User: The target is a MerR family transcriptional regulator from Actinomycetota.

Target sequence: MGRAADLLGVQPAFLRSLDAAGLLTPDRSAGGQRRYSRAELTLAIRVRELLDQNMPLIAAIRIVSLEHQLAVAHQRITHLEHNTDSPHNTPTNPDTATH

Starting nanobody, numbered sequentially like the target: EVQLVESGGGLVQAGESLRLSCAASGSTSDITGMGWYRQPPGKQREGVAAISIFGLTRYAESVKGRFAISKANAKNTVYLQMNSLRPEDTAVYYCKVTLLYSSYWGQGTQVTVSS

Computed backbone of the complex, before any changes:
């Protein structure tokens, strides 16, 4: 069975349980099959890793949620730091500013 | 147990905007996702938008580009910004929250879009 879950080493039933819990938002293929994005599969793999360390599911979900929020916050900080490091001698092309 | 309070519905003209709010209270620490469904007159309830605890969003094709879902984690509140409203968006809009083993629905708020 060639499913995206098999390619990344996670069980399809596990992905469906995360979807049923509202943690993932898969699209549907033309045949009605769930399609998970690379980002969703990465999050699911991370949850699986924590469960394999005997962490309770709700704690694993909370940790992965906080890790994701931290990554987003770091990306925003990096974006702001690039804008701070851009000297004023680039105002002739405002589309090159990074946000 | 989780209680949901929806607000922001009403009567508007086509092309106008509305913002729906859904505040969750009670045992909210285990909420894993929040979303909006709607039931048009004489039709089955259909999904509109959802947002997961990871911030992943999904939209029905009929609303992509016009509606935006967001959440305020500190308030356990989900929002639906509805722009460029059309008469076919007329429906009762329901908030839904999901937990690992259960889900809860709001009572619904009426949205009516006149031409």
């Amino acid at each position: 069975m060639g499913r995206a879950a098999d390619l990344l080493g996670v069980q399809p039933a596990f992905l469906r349980s995360l979807d049923a819990a509202g943690l993932l938002t898969p699209d549907r293929s033309a045949g009605g099959q769930r399609r998970y994005s690379r980002a969703e599969l990465t999050l699911a793999i991370r949850v699986r890793e924590l469960l394999d360390q005997n962490m309770p599911l709700i704690a694993a979900i909370r940790i992965v949620s906080l890790e994701h929020q931290l990554a987003v916050a770091h990306q925003r900080i990096t974006h702001l730091e690039h804008n701070t490091d851009s000297p004023h001698n680039t105002p002739t092309n405002p589309d090159t500013a990074t946000h | 147990e989780v209680q949901l309070v929806e607000s922001g519905g009403g009567l508007v003209q086509a092309g106008e905007s509305l913002r729906l709010s859904c505040a969750a209270s009670g045992s909210t620490s285990d909420i894993t996702g929040m979303g909006w469904y709607r039931q048009p007159p004489g039709k089955q309830r259909e999904g509109v938008a959802a947002i997961s605890i990871f911030g992943l969003t999904r939209y029905a094709e009929s609303v992509k580009g016009r509606f935006a879902i967001s959440k305020a984690n500190a308030k356990n509140t989900v929002y639906l910004q509805m722009n460029s409203l059309r008469p076919e968006d007329t429906a009762v809009y329901y908030c839904k929250v999901t937990l690992l083993y259960s889900s809860y629905w709001g009572q619904g708020t009426q949205v009516t879009v006149s031409s």

Model: Every structure and every effect on binding discussed here is predicted by a model, not measured.

User: What does R58K, in the nanobody's CDR2, do?

Model: The predicted effect of R58K is positive. With Arg58, the nanobody cannot be placed reliably on the target, whereas the mutant settles into a position with Lys58 against the target's Thr25. Both side chains are positively charged, so lysine's slimmer tip may be what suits this loop. This mutant becomes the running best.

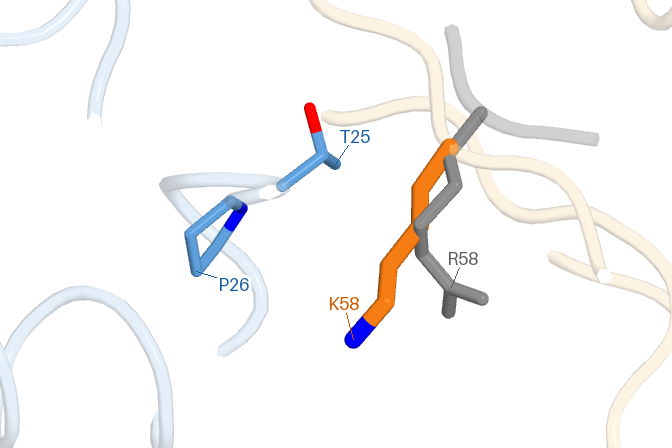
R58K beside target Thr25 and Pro26, with the old side chain in gray, the new one in orange and target residues in blue. In every panel, a dashed line is a polar contact in that particular model; the text counts only contacts that most of the models share.

User: What about S52T, also in CDR2?

Model: S52T is predicted to be advantageous and is carried forward. Like serine, Thr52 touches target Leu23 and hydrogen bonds to its backbone, but it also reaches target Leu24. Its extra methyl group probably suits these leucines, although binder Leu56 loses contact with target Thr25, and binder Leu100 with target Ile61.

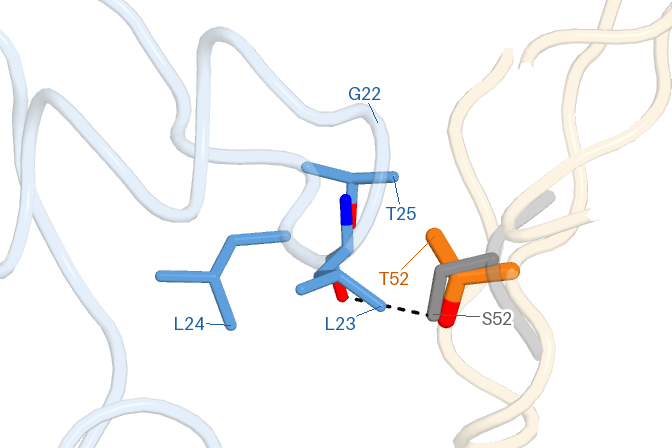
S52T with target Gly22, Leu23, Leu24 and Thr25.

User: How does G33A in CDR1 fare?

Model: G33A is predicted to be tolerated, with no real gain. Glycine only grazes target Gly22, and alanine does the same, so there seems to be room for a methyl group but little for it to do. The running best keeps Gly33.

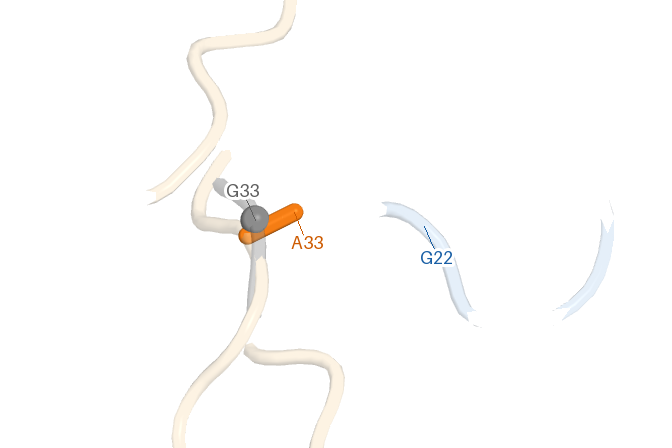
G33A next to target Gly22.

User: And D30I, in the same loop?

Model: D30I has a positive predicted effect and joins the running best. Asp30 lies against target Ile58, while Ile30 rests on target Arg62. Binder Thr32 also gains contact with target Gly22, and binder Ile53 leaves target Leu23. A nonpolar side chain may suit this helix better than a carboxylate, since even arginine offers a hydrocarbon stretch to lean on.

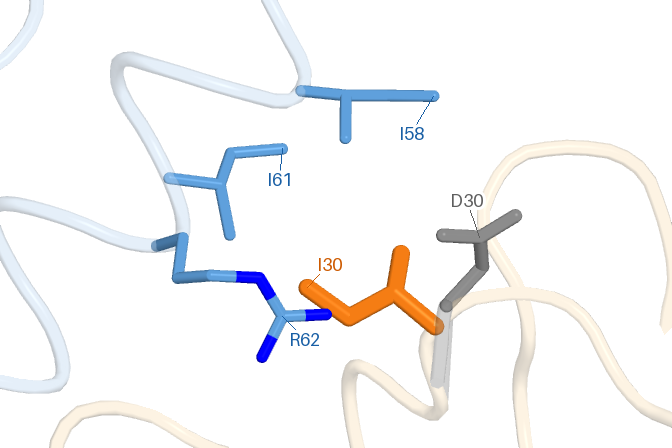
D30I with target Ile58, Ile61 and Arg62.

User: What happens with I30T?

Model: I30T is predicted to be damaging, so Ile30 stays. Thr30 gives up target Arg62 for Ile58, where aspartate sits. Binder Thr32 loses target Gly22, while binder Ile53 and Leu56 regain target Leu23 and Thr25, respectively. Threonine branches like isoleucine but may be too short or too polar to hold the same place.

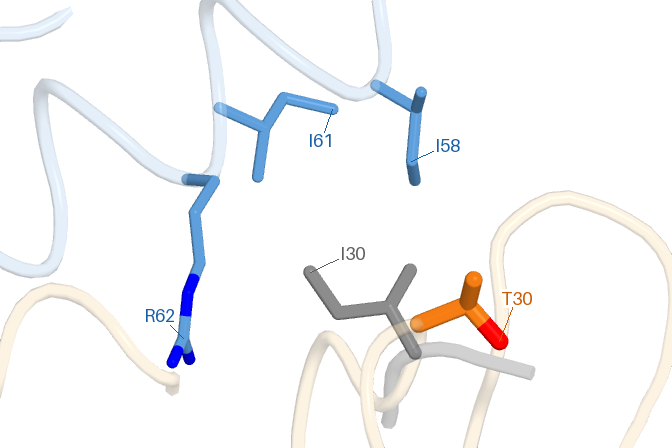
I30T alongside target Ile58, Ile61 and Arg62.

User: What does I53H do in CDR2?

Model: The predicted effect of I53H is negative, and it is set aside. Ile53 lies against target Ile61 and Ser65, with its backbone hydrogen bonded to Ser65. Histidine keeps that bond and the Ile61 contact, and trades its packing on Ser65 for a further hydrogen bond. Elsewhere, binder Thr32 loses target Gly22, and binder Phe54 loses its backbone hydrogen bond to target His68. The polar ring apparently unsettles its surroundings.

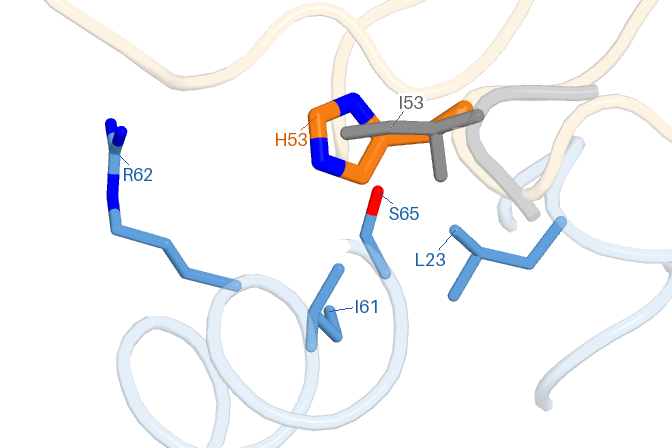
I53H among target Leu23, Ile61, Arg62 and Ser65.

User: And F54W, at the neighboring position?

Model: F54W is predicted to be strongly damaging. Phe54 sits in a largely hydrophobic pocket formed by target Leu23, Leu43, Val47, Ile61, Val64 and Ser65. Tryptophan picks up target Leu24 but loses Ile61 and the backbone bond to His68. The hydrogen bonds from binder Thr52 to target Leu23 and binder Ile53 to target Ser65 also disappear, suggesting that the larger ring pries CDR2 out of place.

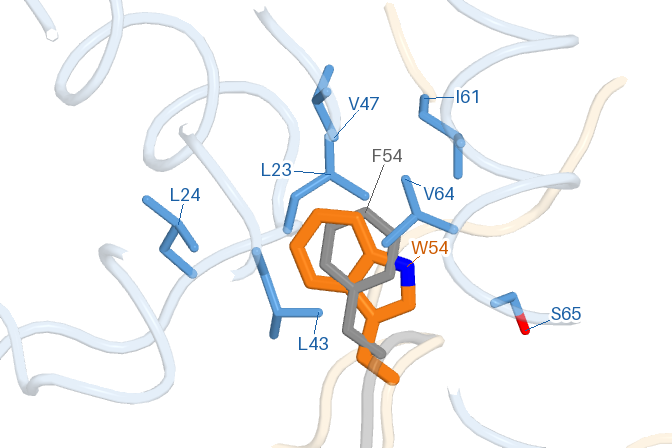
F54W among target Leu23, Leu24, Leu43, Val47, Ile61, Val64 and Ser65.

User: How does F54Q compare with the running best?

Model: F54Q has a strongly negative predicted effect. The mutant has no dependable placement on the target, so its contacts cannot be described. A polar amide is presumably a poor substitute for a phenyl ring among leucines and valines. Phe54 remains.

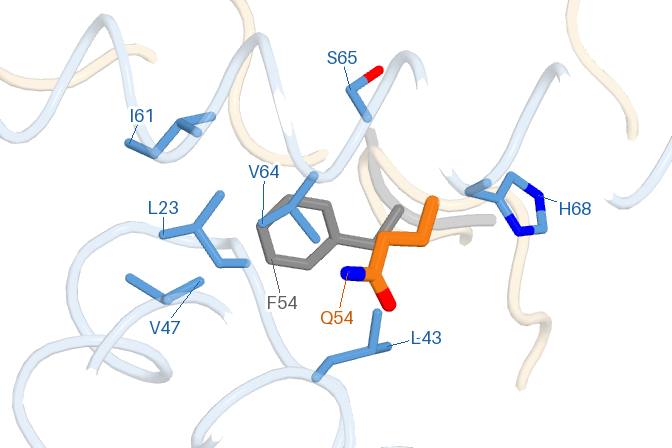
F54Q laid onto the earlier design's pose, with target Leu23, Leu43, Val47, Ile61, Val64, Ser65 and His68.

User: What about G33Q in CDR1?

Model: G33Q is predicted to be advantageous, and this mutant becomes the running best. Where glycine hardly meets target Gly22, Gln33 lies against it and hydrogen bonds to its backbone. Glutamine seems to supply the reach and polar tip that both glycine and alanine lack.

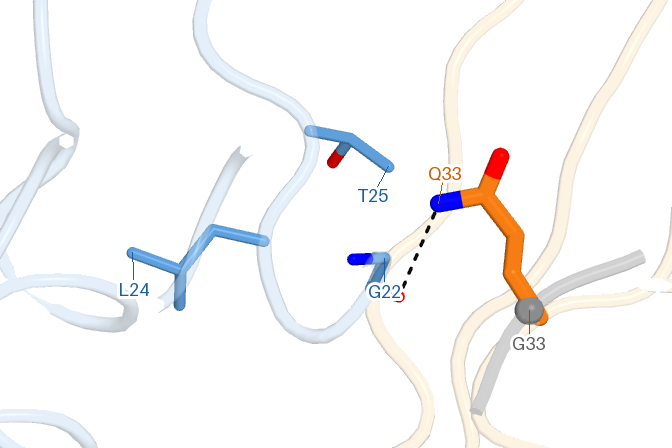
G33Q with target Gly22, Leu24 and Thr25.

User: What does I30T do with Gln33 in place?

Model: The predicted effect of I30T is again negative. Ile30 now touches both Ile61 and Arg62 of the target, and threonine exchanges them for Ile58. The same result in both backgrounds supports a preference for the larger nonpolar side chain, which is retained.

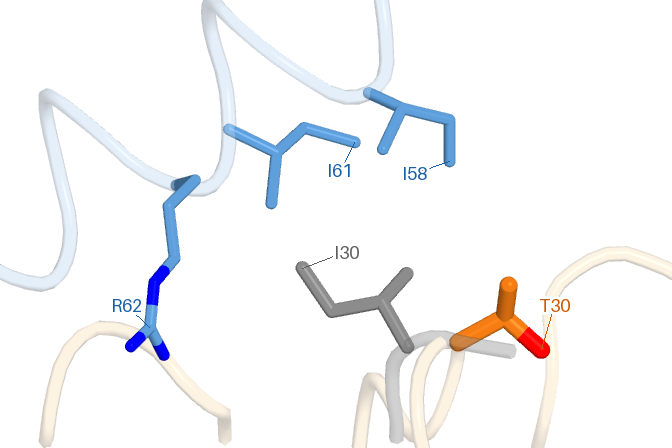
I30T near target Ile58, Ile61 and Arg62.

User: How about G55L in CDR2?

Model: For G55L, the predicted effect is neutral. Gly55 only brushes target His68 and Thr98, while leucine makes fuller contact with His68. That contact brings no evident benefit, perhaps because losing glycine's flexibility offsets it. The running best is unchanged.

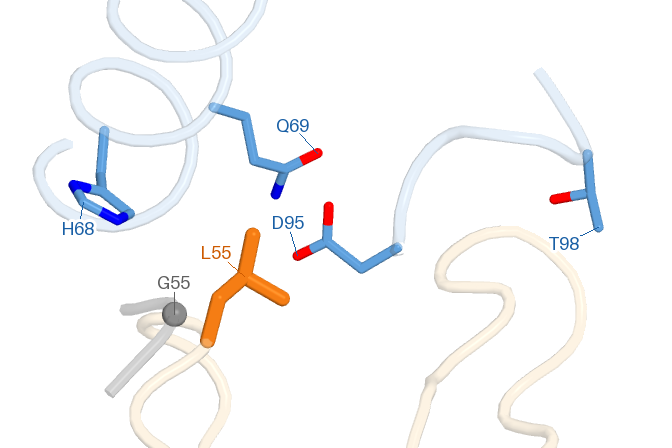
G55L with target His68, Gln69, Asp95 and Thr98.

User: What comes of T52K?

Model: T52K is predicted to be severely damaging and is not kept. Thr52 nestles against target Leu23 and Leu24, but with lysine no reliable complex emerges. Since serine and threonine both fit here, a long, charged side chain is probably hard to accommodate beside these leucines.

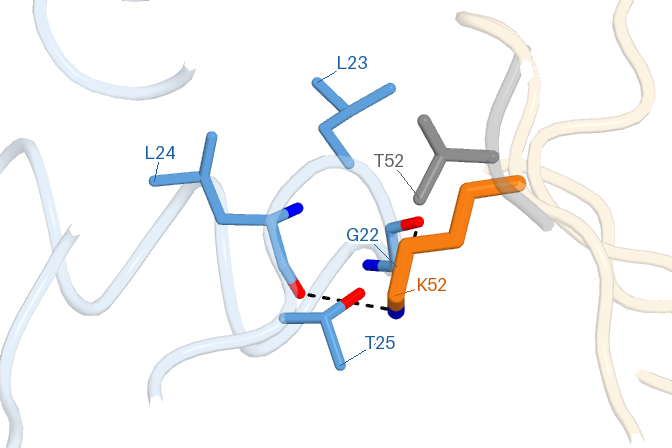
T52K beside target Gly22, Leu23, Leu24 and Thr25.

User: And K58Q?

Model: K58Q has a large negative predicted effect, so Lys58 stays. In the running best, lysine rests on target Thr25 and hydrogen bonds to the backbone of Pro26. With glutamine, the nanobody's position becomes uncertain, as it is with the starting arginine. Lysine's particular combination of length and a compact charged tip may be what this backbone site needs.

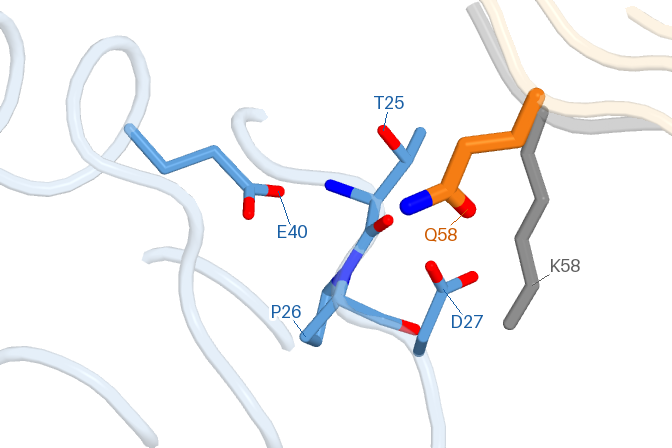
K58Q laid onto the earlier design's pose, with target Thr25, Pro26, Asp27 and Glu40.

User: How does I53L fare?

Model: I53L is predicted to be damaging and is dropped. Leucine preserves isoleucine's contacts with target Ile61 and Ser65, including the backbone hydrogen bond, and adds target Leu23. The contacts do not explain this result, though isoleucine's branching close to the backbone might help shape the loop.

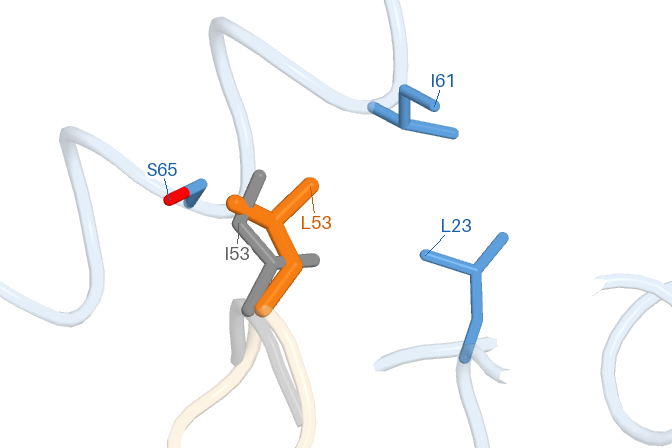
I53L with target Leu23, Ile61 and Ser65.

User: What is the effect of Q33H?

Model: The predicted effect of Q33H is strongly negative. Histidine still touches target Gly22 but lacks glutamine's hydrogen bond to its backbone. The rigid ring may be unable to aim a polar group as the flexible amide does, leaving bulk without a compensating bond. Gln33 is retained.

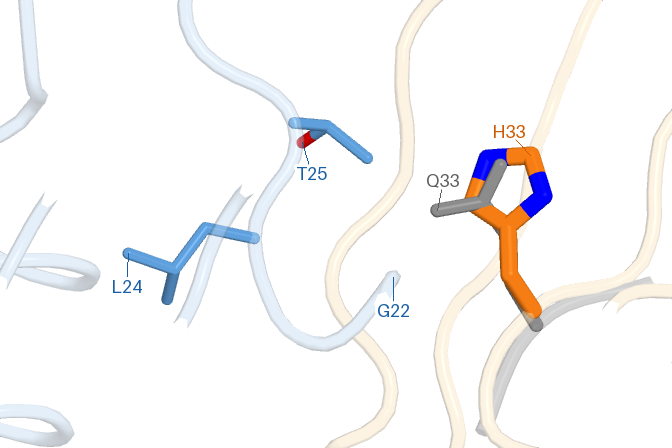
Q33H near target Gly22, Leu24 and Thr25.

User: What about I53Y?

Model: I53Y is predicted to be highly damaging, and Ile53 stays. Unlike isoleucine on target Ile61 and Ser65, tyrosine finds no consistent contact, and the nanobody shifts. Binder Ile30 loses target Arg62, binder Leu100 loses target Ile58, and binder Phe54 loses its backbone bond to target His68. The ring is probably too large for this spot on the helix.

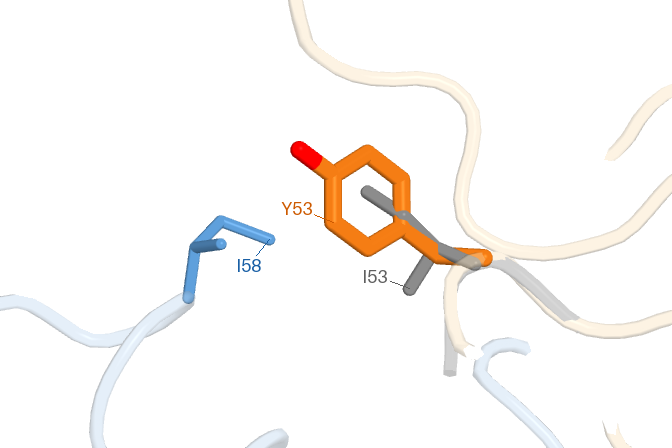
I53Y with target Ile58, showing the old binder laid onto the new pose.

User: Which design is best overall, and what does this target want from a binder?

Model: The best is D30I+G33Q+S52T+R58K, which is predicted to be far better than the start and has a confidently modelled interface.

Final sequence: EVQLVESGGGLVQAGESLRLSCAASGSTSIITQMGWYRQPPGKQREGVAAITIFGLTKYAESVKGRFAISKANAKNTVYLQMNSLRPEDTAVYYCKVTLLYSSYWGQGTQVTVSS

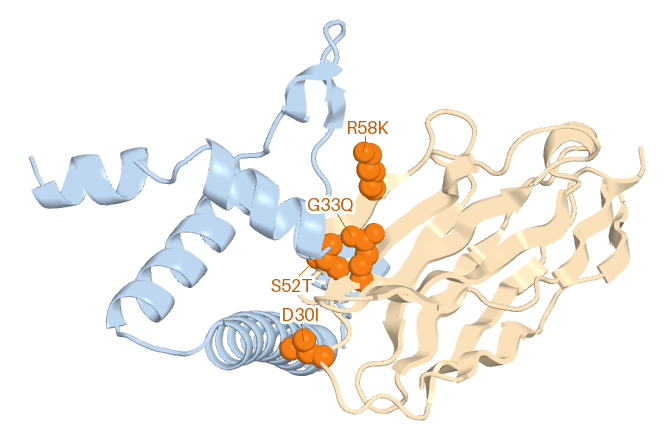
The final complex, with the target in pale blue, the binder in pale orange and side chains that differ from the start as orange spheres.

The predictions favor an interface centered on CDR2, with binder Phe54 filling the hydrophobic pocket, Ile53 against the target helix and a small Thr52 beside target Leu23 and Leu24. Around this core, they favor a nonpolar Ile30 near target Ile61 and Arg62, and flexible polar side chains, Gln33 and Lys58, that reach the target's backbone at Gly22 and Pro26. Binder position 55 accepts glycine or leucine.

They disfavor a larger ring or an amide at binder position 54, rings or even leucine at 53, and lysine at 52. Short polar residues at 30, histidine at 33, and arginine or glutamine at 58 are also predicted to do worse. An added contact alone does not ensure a predicted gain, as the side chain apparently must also match its site in size and shape.